Scientist: Which surface of the target, a bacterial cupin domain-containing protein, does this minibinder cover?

The target is: MADSLKQEVKIERLIETSNAWDGSSLPAYPQTQPVITINKYTFPPHSVTNLHLHKIINCGVILRGTLTVVSEDGTSKSFHAGDPIVETVGTIHHGENRGDEDVVVLMFYAGDGITPLSFPADNQSK

The starting binder is: QARSEAREEARRLIRSGSRYLERYEARERGEDPDAAGGEEDGVFPFFNDAEKIRVLRYYLREAEKQGLEEEFSDFVRSAREAIRRLSQ

In silico complex, binder last:
Amino acid sequence: MADSLKQEVKIERLIETSNAWDGSSLPAYPQTQPVITINKYTFPPHSVTNLHLHKIINCGVILRGTLTVVSEDGTSKSFHAGDPIVETVGTIHHGENRGDEDVVVLMFYAGDGITPLSFPADNQSK
Amino acid sequence: QARSEAREEARRLIRSGSRYLERYEARERGEDPDAAGGEEDGVFPFFNDAEKIRVLRYYLREAEKQGLEEEFSDFVRSAREAIRRLSQ
Repeated sequence: MADSLKQEVKIERLIETSNAWDGSSLPAYPQTQPVITINKYTFPPHSVTNLHLHKIINCGVILRGTLTVVSEDGTSKSFHAGDPIVETVGTIHHGENRGDEDVVVLMFYAGDGITPLSFPADNQSK
Repeated sequence: QARSEAREEARRLIRSGSRYLERYEARERGEDPDAAGGEEDGVFPFFNDAEKIRVLRYYLREAEKQGLEEEFSDFVRSAREAIRRLSQ
């Protein structure tokens, strides 16, 4: 903490990866004009999303609560406030707020303005 | 071979979109969206109207690209109507 008294910009790397939270490889960035989307999601206590997948890179930070993400094969991971999340791309999954408070998540999407941020998944989800 | 796989993937996406649209339409009418034949398999996450339009347009584009518009003609008609309504 030698630098705390020098009023310097403090840098804490939360994540640097080519893999999503489930270990799967991320796709390339769009090769067309990018269109950035940032969404703030609020998940009420005990809420569960439907099954879905992404075809574009998306990542974010948990601002409040604990988000649990469950992939199609039952693999899951929980992310607490302050944790970064790099979402899986191409893998069917869903999110759960198993707690008693709102979960708030800030998500960044590296899109192309044409491809949807999420696709509903069915038929193959169990 | 690659073309056949892309067409089958498009069918999967359009089937999912059809279920989403049915549930969306039921909700807009004040009906039970799950009564539209859906199991607990979920309702497509609610987005703002712009993202709903983007999803529907993507499905329509895939249906056209893959030659599936006739096979999914009810969905194509319903999706175009939903886009018109959402775009007002």

Colleague: Mostly loops, especially I114 to P120, with K55 nearby. All the structures and effects here are computed rather than measured, by comparing predicted interfaces.

Scientist: Could you tell me if E51Y/V55I makes it a weaker binder?

Colleague: Yes, a weaker one is predicted. Both mutations sit in helix 2. Y51 still touches target L117, but the glutamate's hydrogen bond to that backbone gives way to one with S118. I55 keeps target P116 and adds P120. These contacts don't clearly explain the loss.

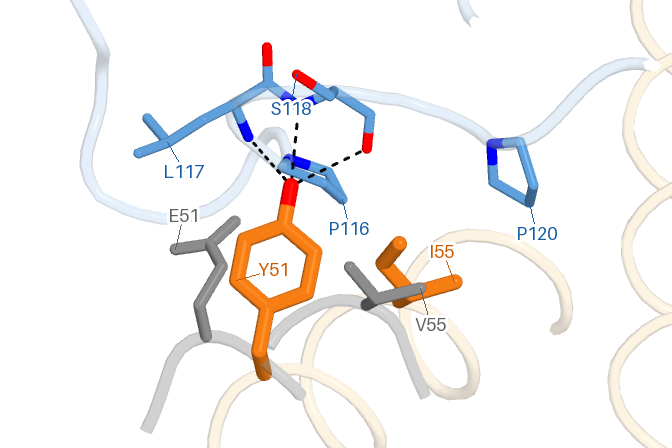
E51Y/V55I beside target P116, L117, S118 and P120, with old side chains gray, new ones orange and target residues blue. These views use one predicted model apiece and draw its polar contacts as dashes; the text goes by what most predictions agree on, which may be fewer bonds.

Scientist: Does L13I/E51S strengthen the binder's hold?

Colleague: No, predicted binding gets far weaker. L13 in helix 1 normally rests against target F119, and E51 bonds to target L117. The variant can't be placed reliably, so I can't tell which matters more.

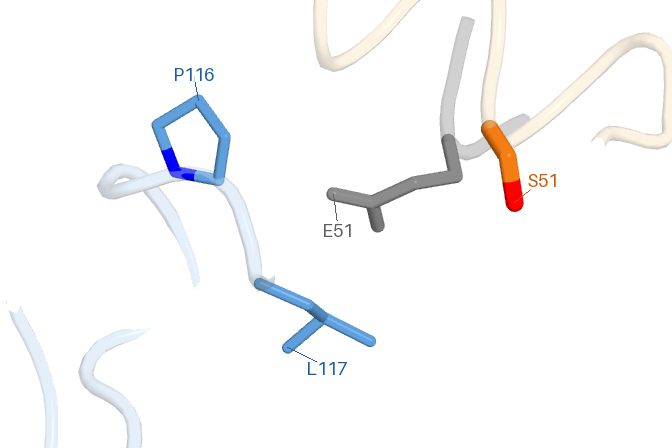
E51S, overlaid on the earlier pose, near target P116 and L117.

Scientist: Is binding preserved in V43Y/Y58N?

Colleague: No, it's predicted to fall sharply, again without a reliable placement. Loop residue V43 has no steady contact to lose, whereas Y58 in helix 2 lies against target T115, P116 and F119. Losing that broad ring is the likelier cause.

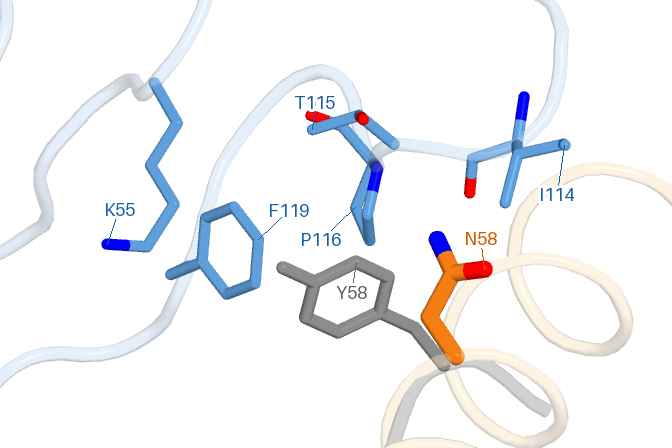
Y58N, overlaid on the earlier pose, near target T115, P116 and F119.

Scientist: True or false: relative to the running best, Y20D would favor binding.

Colleague: False; it's predicted to disfavor it. Neither side chain at this helix 1 position steadily touches the target, yet the binder shifts. Its loop reaches target N50 and H52, while its R54 leaves target P116. The effect may be indirect.

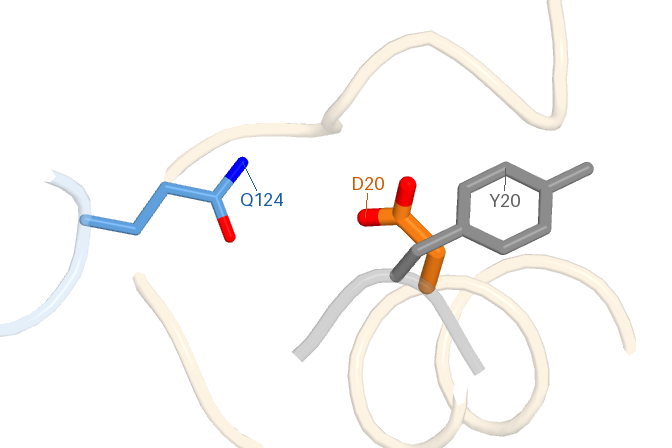
Y20D with target Q124.

Scientist: Might P45I make it a weaker binder?

Colleague: Not weaker, just about equivalent in the prediction. The loop proline only grazes target N50 and H52. Isoleucine meets T49 and H52, and its backbone bonds to N50, as does binder V43's. The extra contacts bring no clear gain, so the starting design remains the running best.

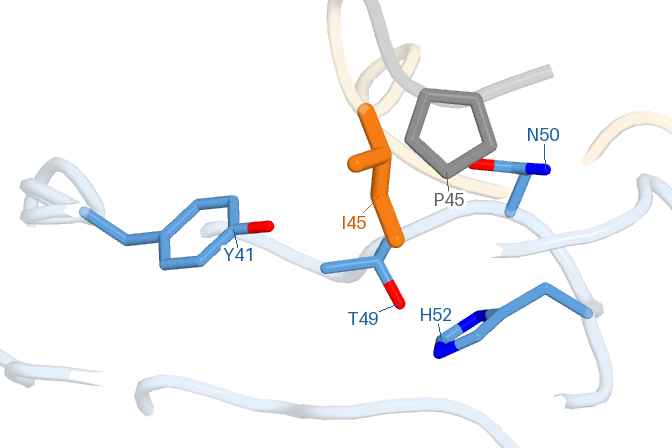
P45I beside target T49, N50 and H52.

Scientist: Does S16N/Y59F strengthen the hold?

Colleague: Yes, it strengthens predicted binding, and both mutations carry forward. Position 16 in helix 1 moves from target P120 to A121. Position 59 in helix 2, now without its hydroxyl, keeps target F119 but leaves P120. In the binder loop, G42 and F44 gain backbone hydrogen bonds with target V48 and N50, and F46 reaches target Y41. Better seating of that loop may help, though neither mutation can be credited alone.

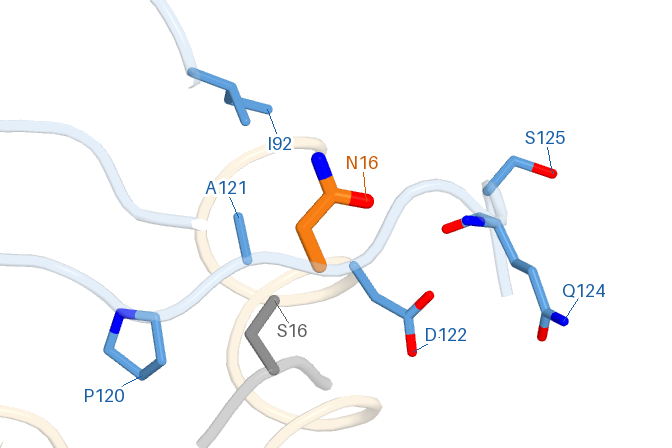
S16N near target P120, A121 and D122.

Scientist: Is binding preserved with G17V?

Colleague: No, modelled binding is reduced. G17 in helix 1 just brushes target P120, and valine finds no steady partner. The binder shifts, separating its L13 from target L53 and breaking its R23 salt bridge to target D122. There may be too little room for a branched side chain.

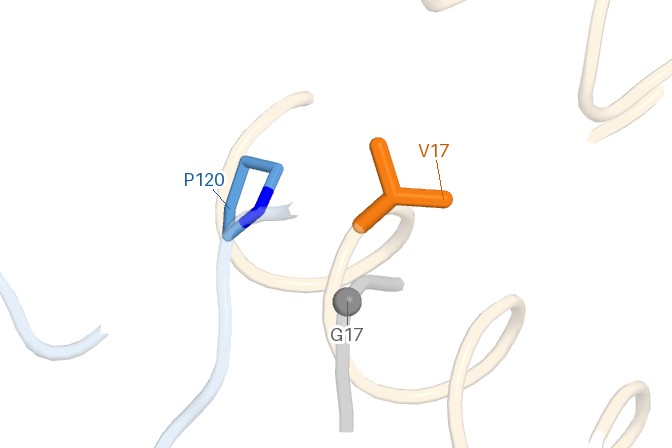
G17V with target P120.

Scientist: True or false: V43I would favor binding.

Colleague: False; it's predicted to disfavor it strongly. The loop valine only skims target V48 to N50, while isoleucine forms backbone hydrogen bonds with both. However, binder L13 loses target L53 and F119, and binder R23 loses its salt bridge. The loop's gain may come at helix 1's expense.

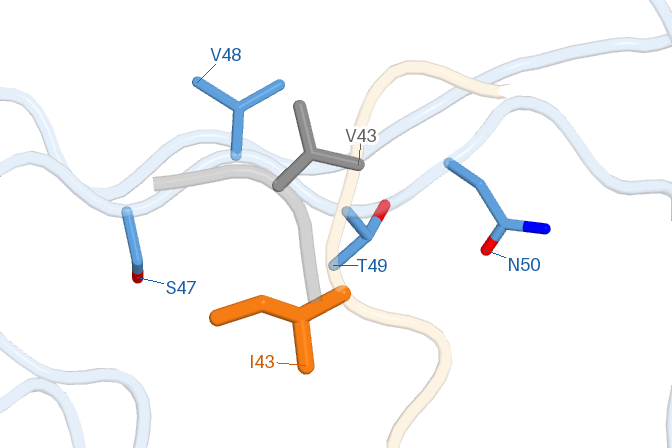
V43I beside target V48, T49 and N50.

Scientist: I wonder whether D41N/F44D makes it a weaker binder.

Colleague: Yes, weaker in the prediction. Loop position 41 has no steady contact either way. Binder F44 touches target P44 and S47 and pairs with the backbone of V48 and N50, whereas aspartate merely grazes N50. Binder L13 also loses its partners. Position 44 probably needs a hydrophobic side chain.

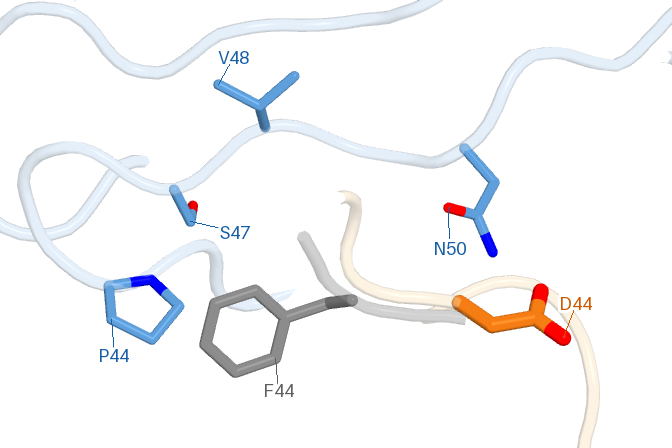
F44D near target P44, S47, V48 and N50.

Scientist: Does F46I/V76L strengthen the hold?

Colleague: Yes, computed binding strengthens, making this the running best. Loop residue I46 gives up the ring's contact with target Y41 but keeps T49, H52 and the bond to N50. Binder G42 loses its bond to target V48, and position 76 in helix 3 has no steady target contact before or after. The contacts don't explain the gain.

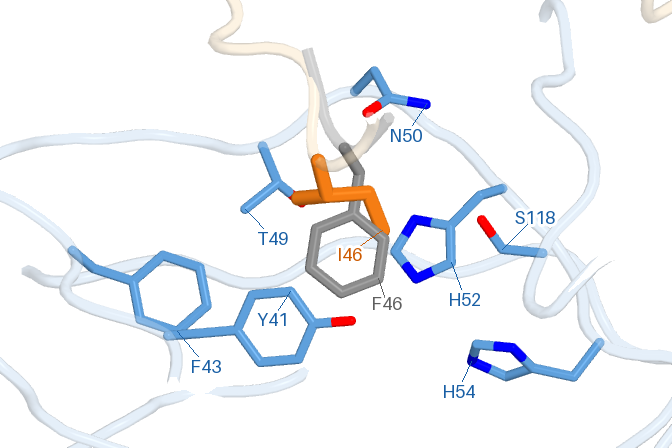
F46I among target Y41, T49, N50 and H52.

Scientist: Is binding preserved in P45I/E51D?

Colleague: No, it's predicted to be greatly reduced. I45 gains target H52, but D51 loses the glutamate's contacts with target P116 and L117, including the hydrogen bond. Loop bonds to target N50 go too. Since P45I alone is neutral in an earlier design, I suspect aspartate, one carbon shorter, can't reach.

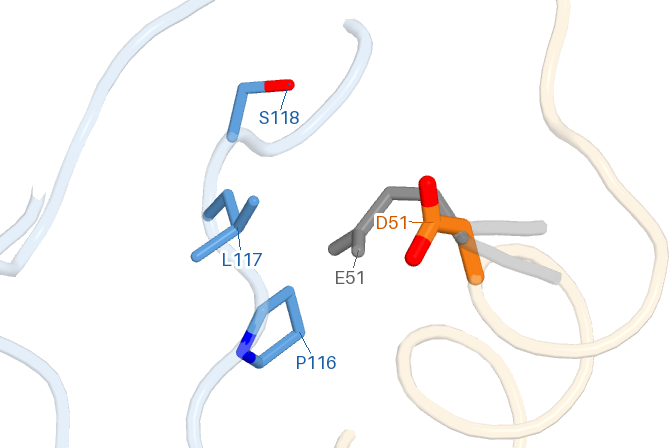
E51D near target P116, L117 and S118.

Scientist: True or false: E9Q/F47E would favor binding.

Colleague: False; predicted binding is far weaker. Neutralizing E9 in helix 1 removes its salt bridge with target K55. Loop position 47 trades faint contacts with target N50 and P120 for a hydrogen bond to N39, and binder F44 loses its backbone pairing. Either mutation could be responsible.

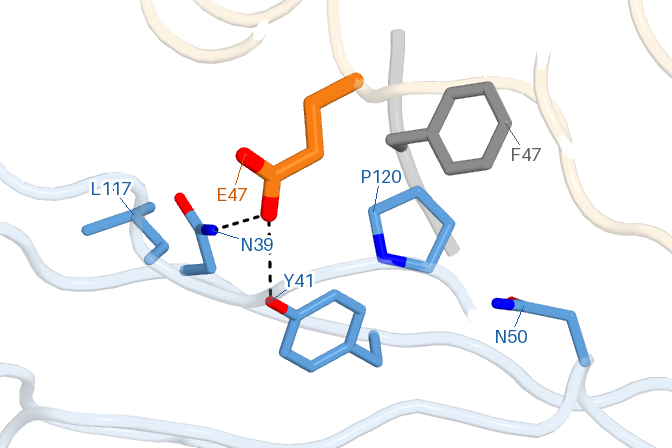
F47E with target N39, N50 and P120.

Scientist: Would V55S/F59D make it a weaker binder?

Colleague: Yes, far weaker as modelled. In helix 2, V55 covers target P116 and P120, and F59 meets target F119. Serine hardly reaches P116, and aspartate makes no steady contact. Small polar groups probably suit these nonpolar rings poorly.

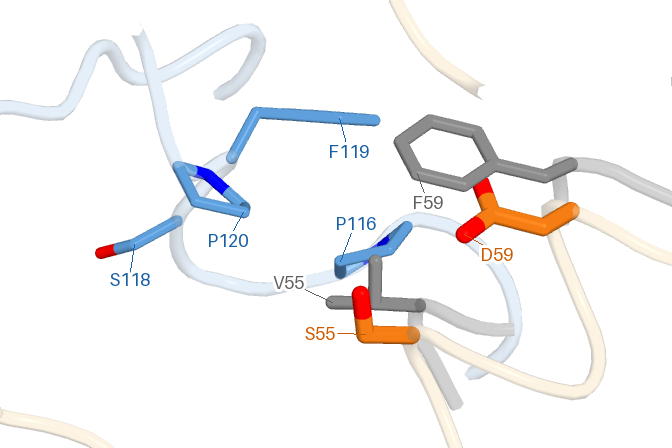
V55S/F59D beside target P116, F119 and P120.

Scientist: Does L13F/G17F strengthen the hold?

Colleague: No, predicted binding gets much weaker. F13 keeps target L53 and F119 and adds K55, while F17 rests on target P120, which glycine only brushes. But binder E9 loses its salt bridge, and binder N16 and Y20 lose target A121 and N50. The added bulk may unseat helix 1.

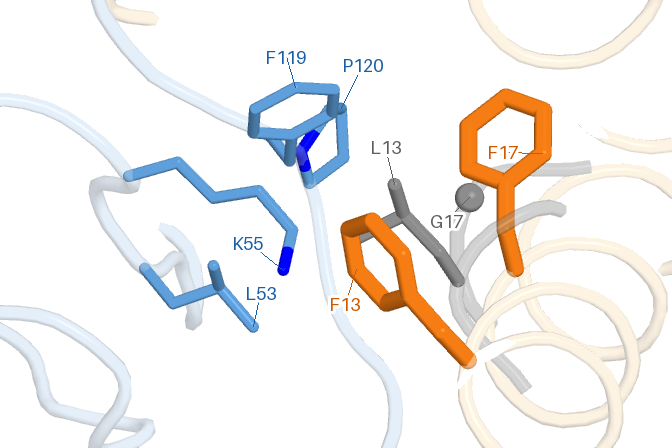
L13F/G17F with target L53, K55, F119 and P120.

Scientist: Is binding preserved with F44L?

Colleague: Preserved and improved, in the prediction, so it carries forward. This loop residue keeps its backbone bonds with target V48 and N50, while its contact moves from S47 to the target's P44. Binder R54 also gains target T115. Leucine may fit better while staying hydrophobic.

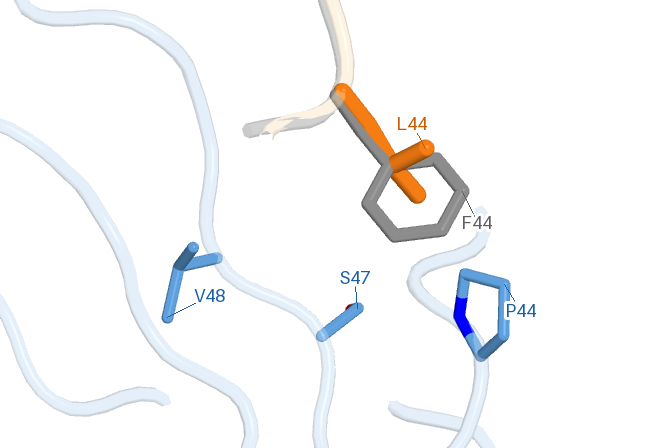
F44L beside target P44, S47 and V48.

Scientist: True or false: D41N/V43I would favor binding.

Colleague: False; predicted binding is about the same, so the running best stays. Position 41 still has no steady partner, and I43 touches target T49 and N50 as valine now does. Given V43I's large cost earlier, its effect seems to depend on the surrounding sequence.

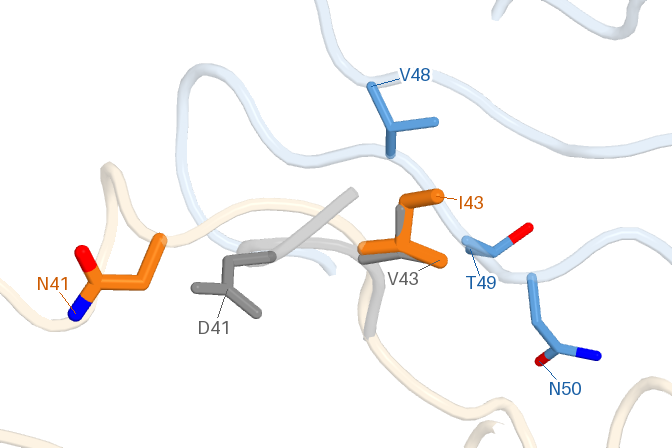
D41N/V43I with target V48, T49 and N50.

Scientist: Could you tell me if Y20D/F75M makes it a weaker binder?

Colleague: Yes, it's predicted to be weaker. Y20 now lies against target N50 and P120. Aspartate keeps P120 and bonds to the backbone of D122 but loses N50, and binder R54 leaves target T115. Position 75 in helix 3 has no steady contact either way. Y20D also hurts alone, making it the likelier cause.

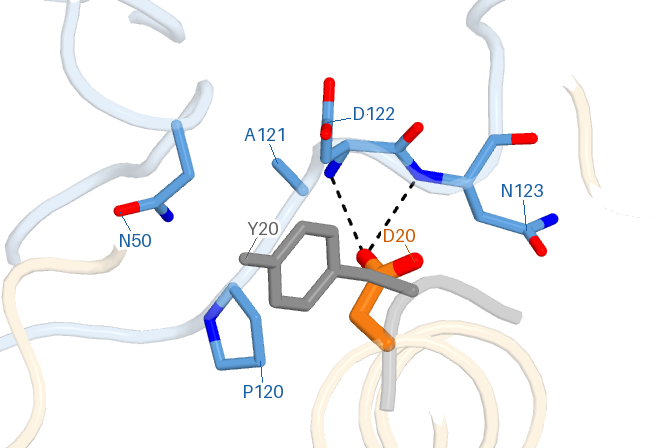
Y20D near target N50, P120 and D122.

Scientist: Which design is best overall?

Colleague: The one carrying S16N/F44L/F46I/Y59F/V76L. It's predicted to bind far better than the start, with a confidently modelled interface.

Its sequence is: QARSEAREEARRLIRNGSRYLERYEARERGEDPDAAGGEEDGVLPIFNDAEKIRVLRYFLREAEKQGLEEEFSDFLRSAREAIRRLSQ

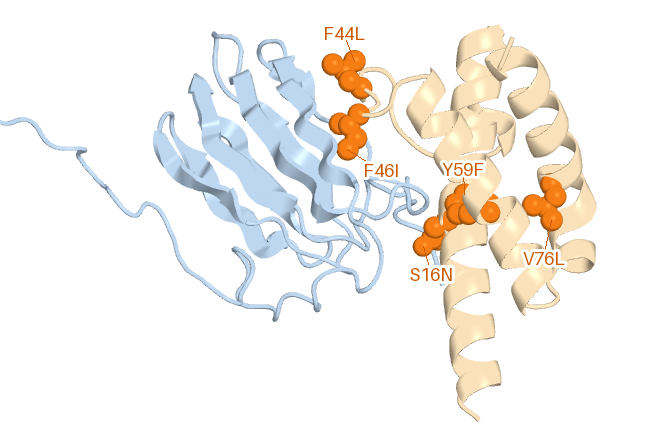
The final complex, with the target pale blue, the binder pale orange and side chains that differ from the start as orange spheres.

Scientist: So what does this target want from a binder?

Colleague: The predictions favor nonpolar cover for target P116, F119 and P120, supplied by binder L13, Y20, L21, V55, Y58 and F59, with R54 along target I114 to P116. Around that patch, they favor a glutamate at 51, long enough to reach the backbone of target L117, and designs that keep N16 by target A121 and R23 paired with target D122. In the binder loop, they favor aliphatic residues, L44 and I46, with backbone hydrogen bonds to target V48 and N50.

They disfavor bulk at 17 and aspartate at 20. Designs with small polar residues at 44, 51, 55, 58 or 59, or with E9Q/F47E, also fare worse, though that evidence comes from paired mutations. Above all, they argue against adding local contacts at the cost of those the two helices already make.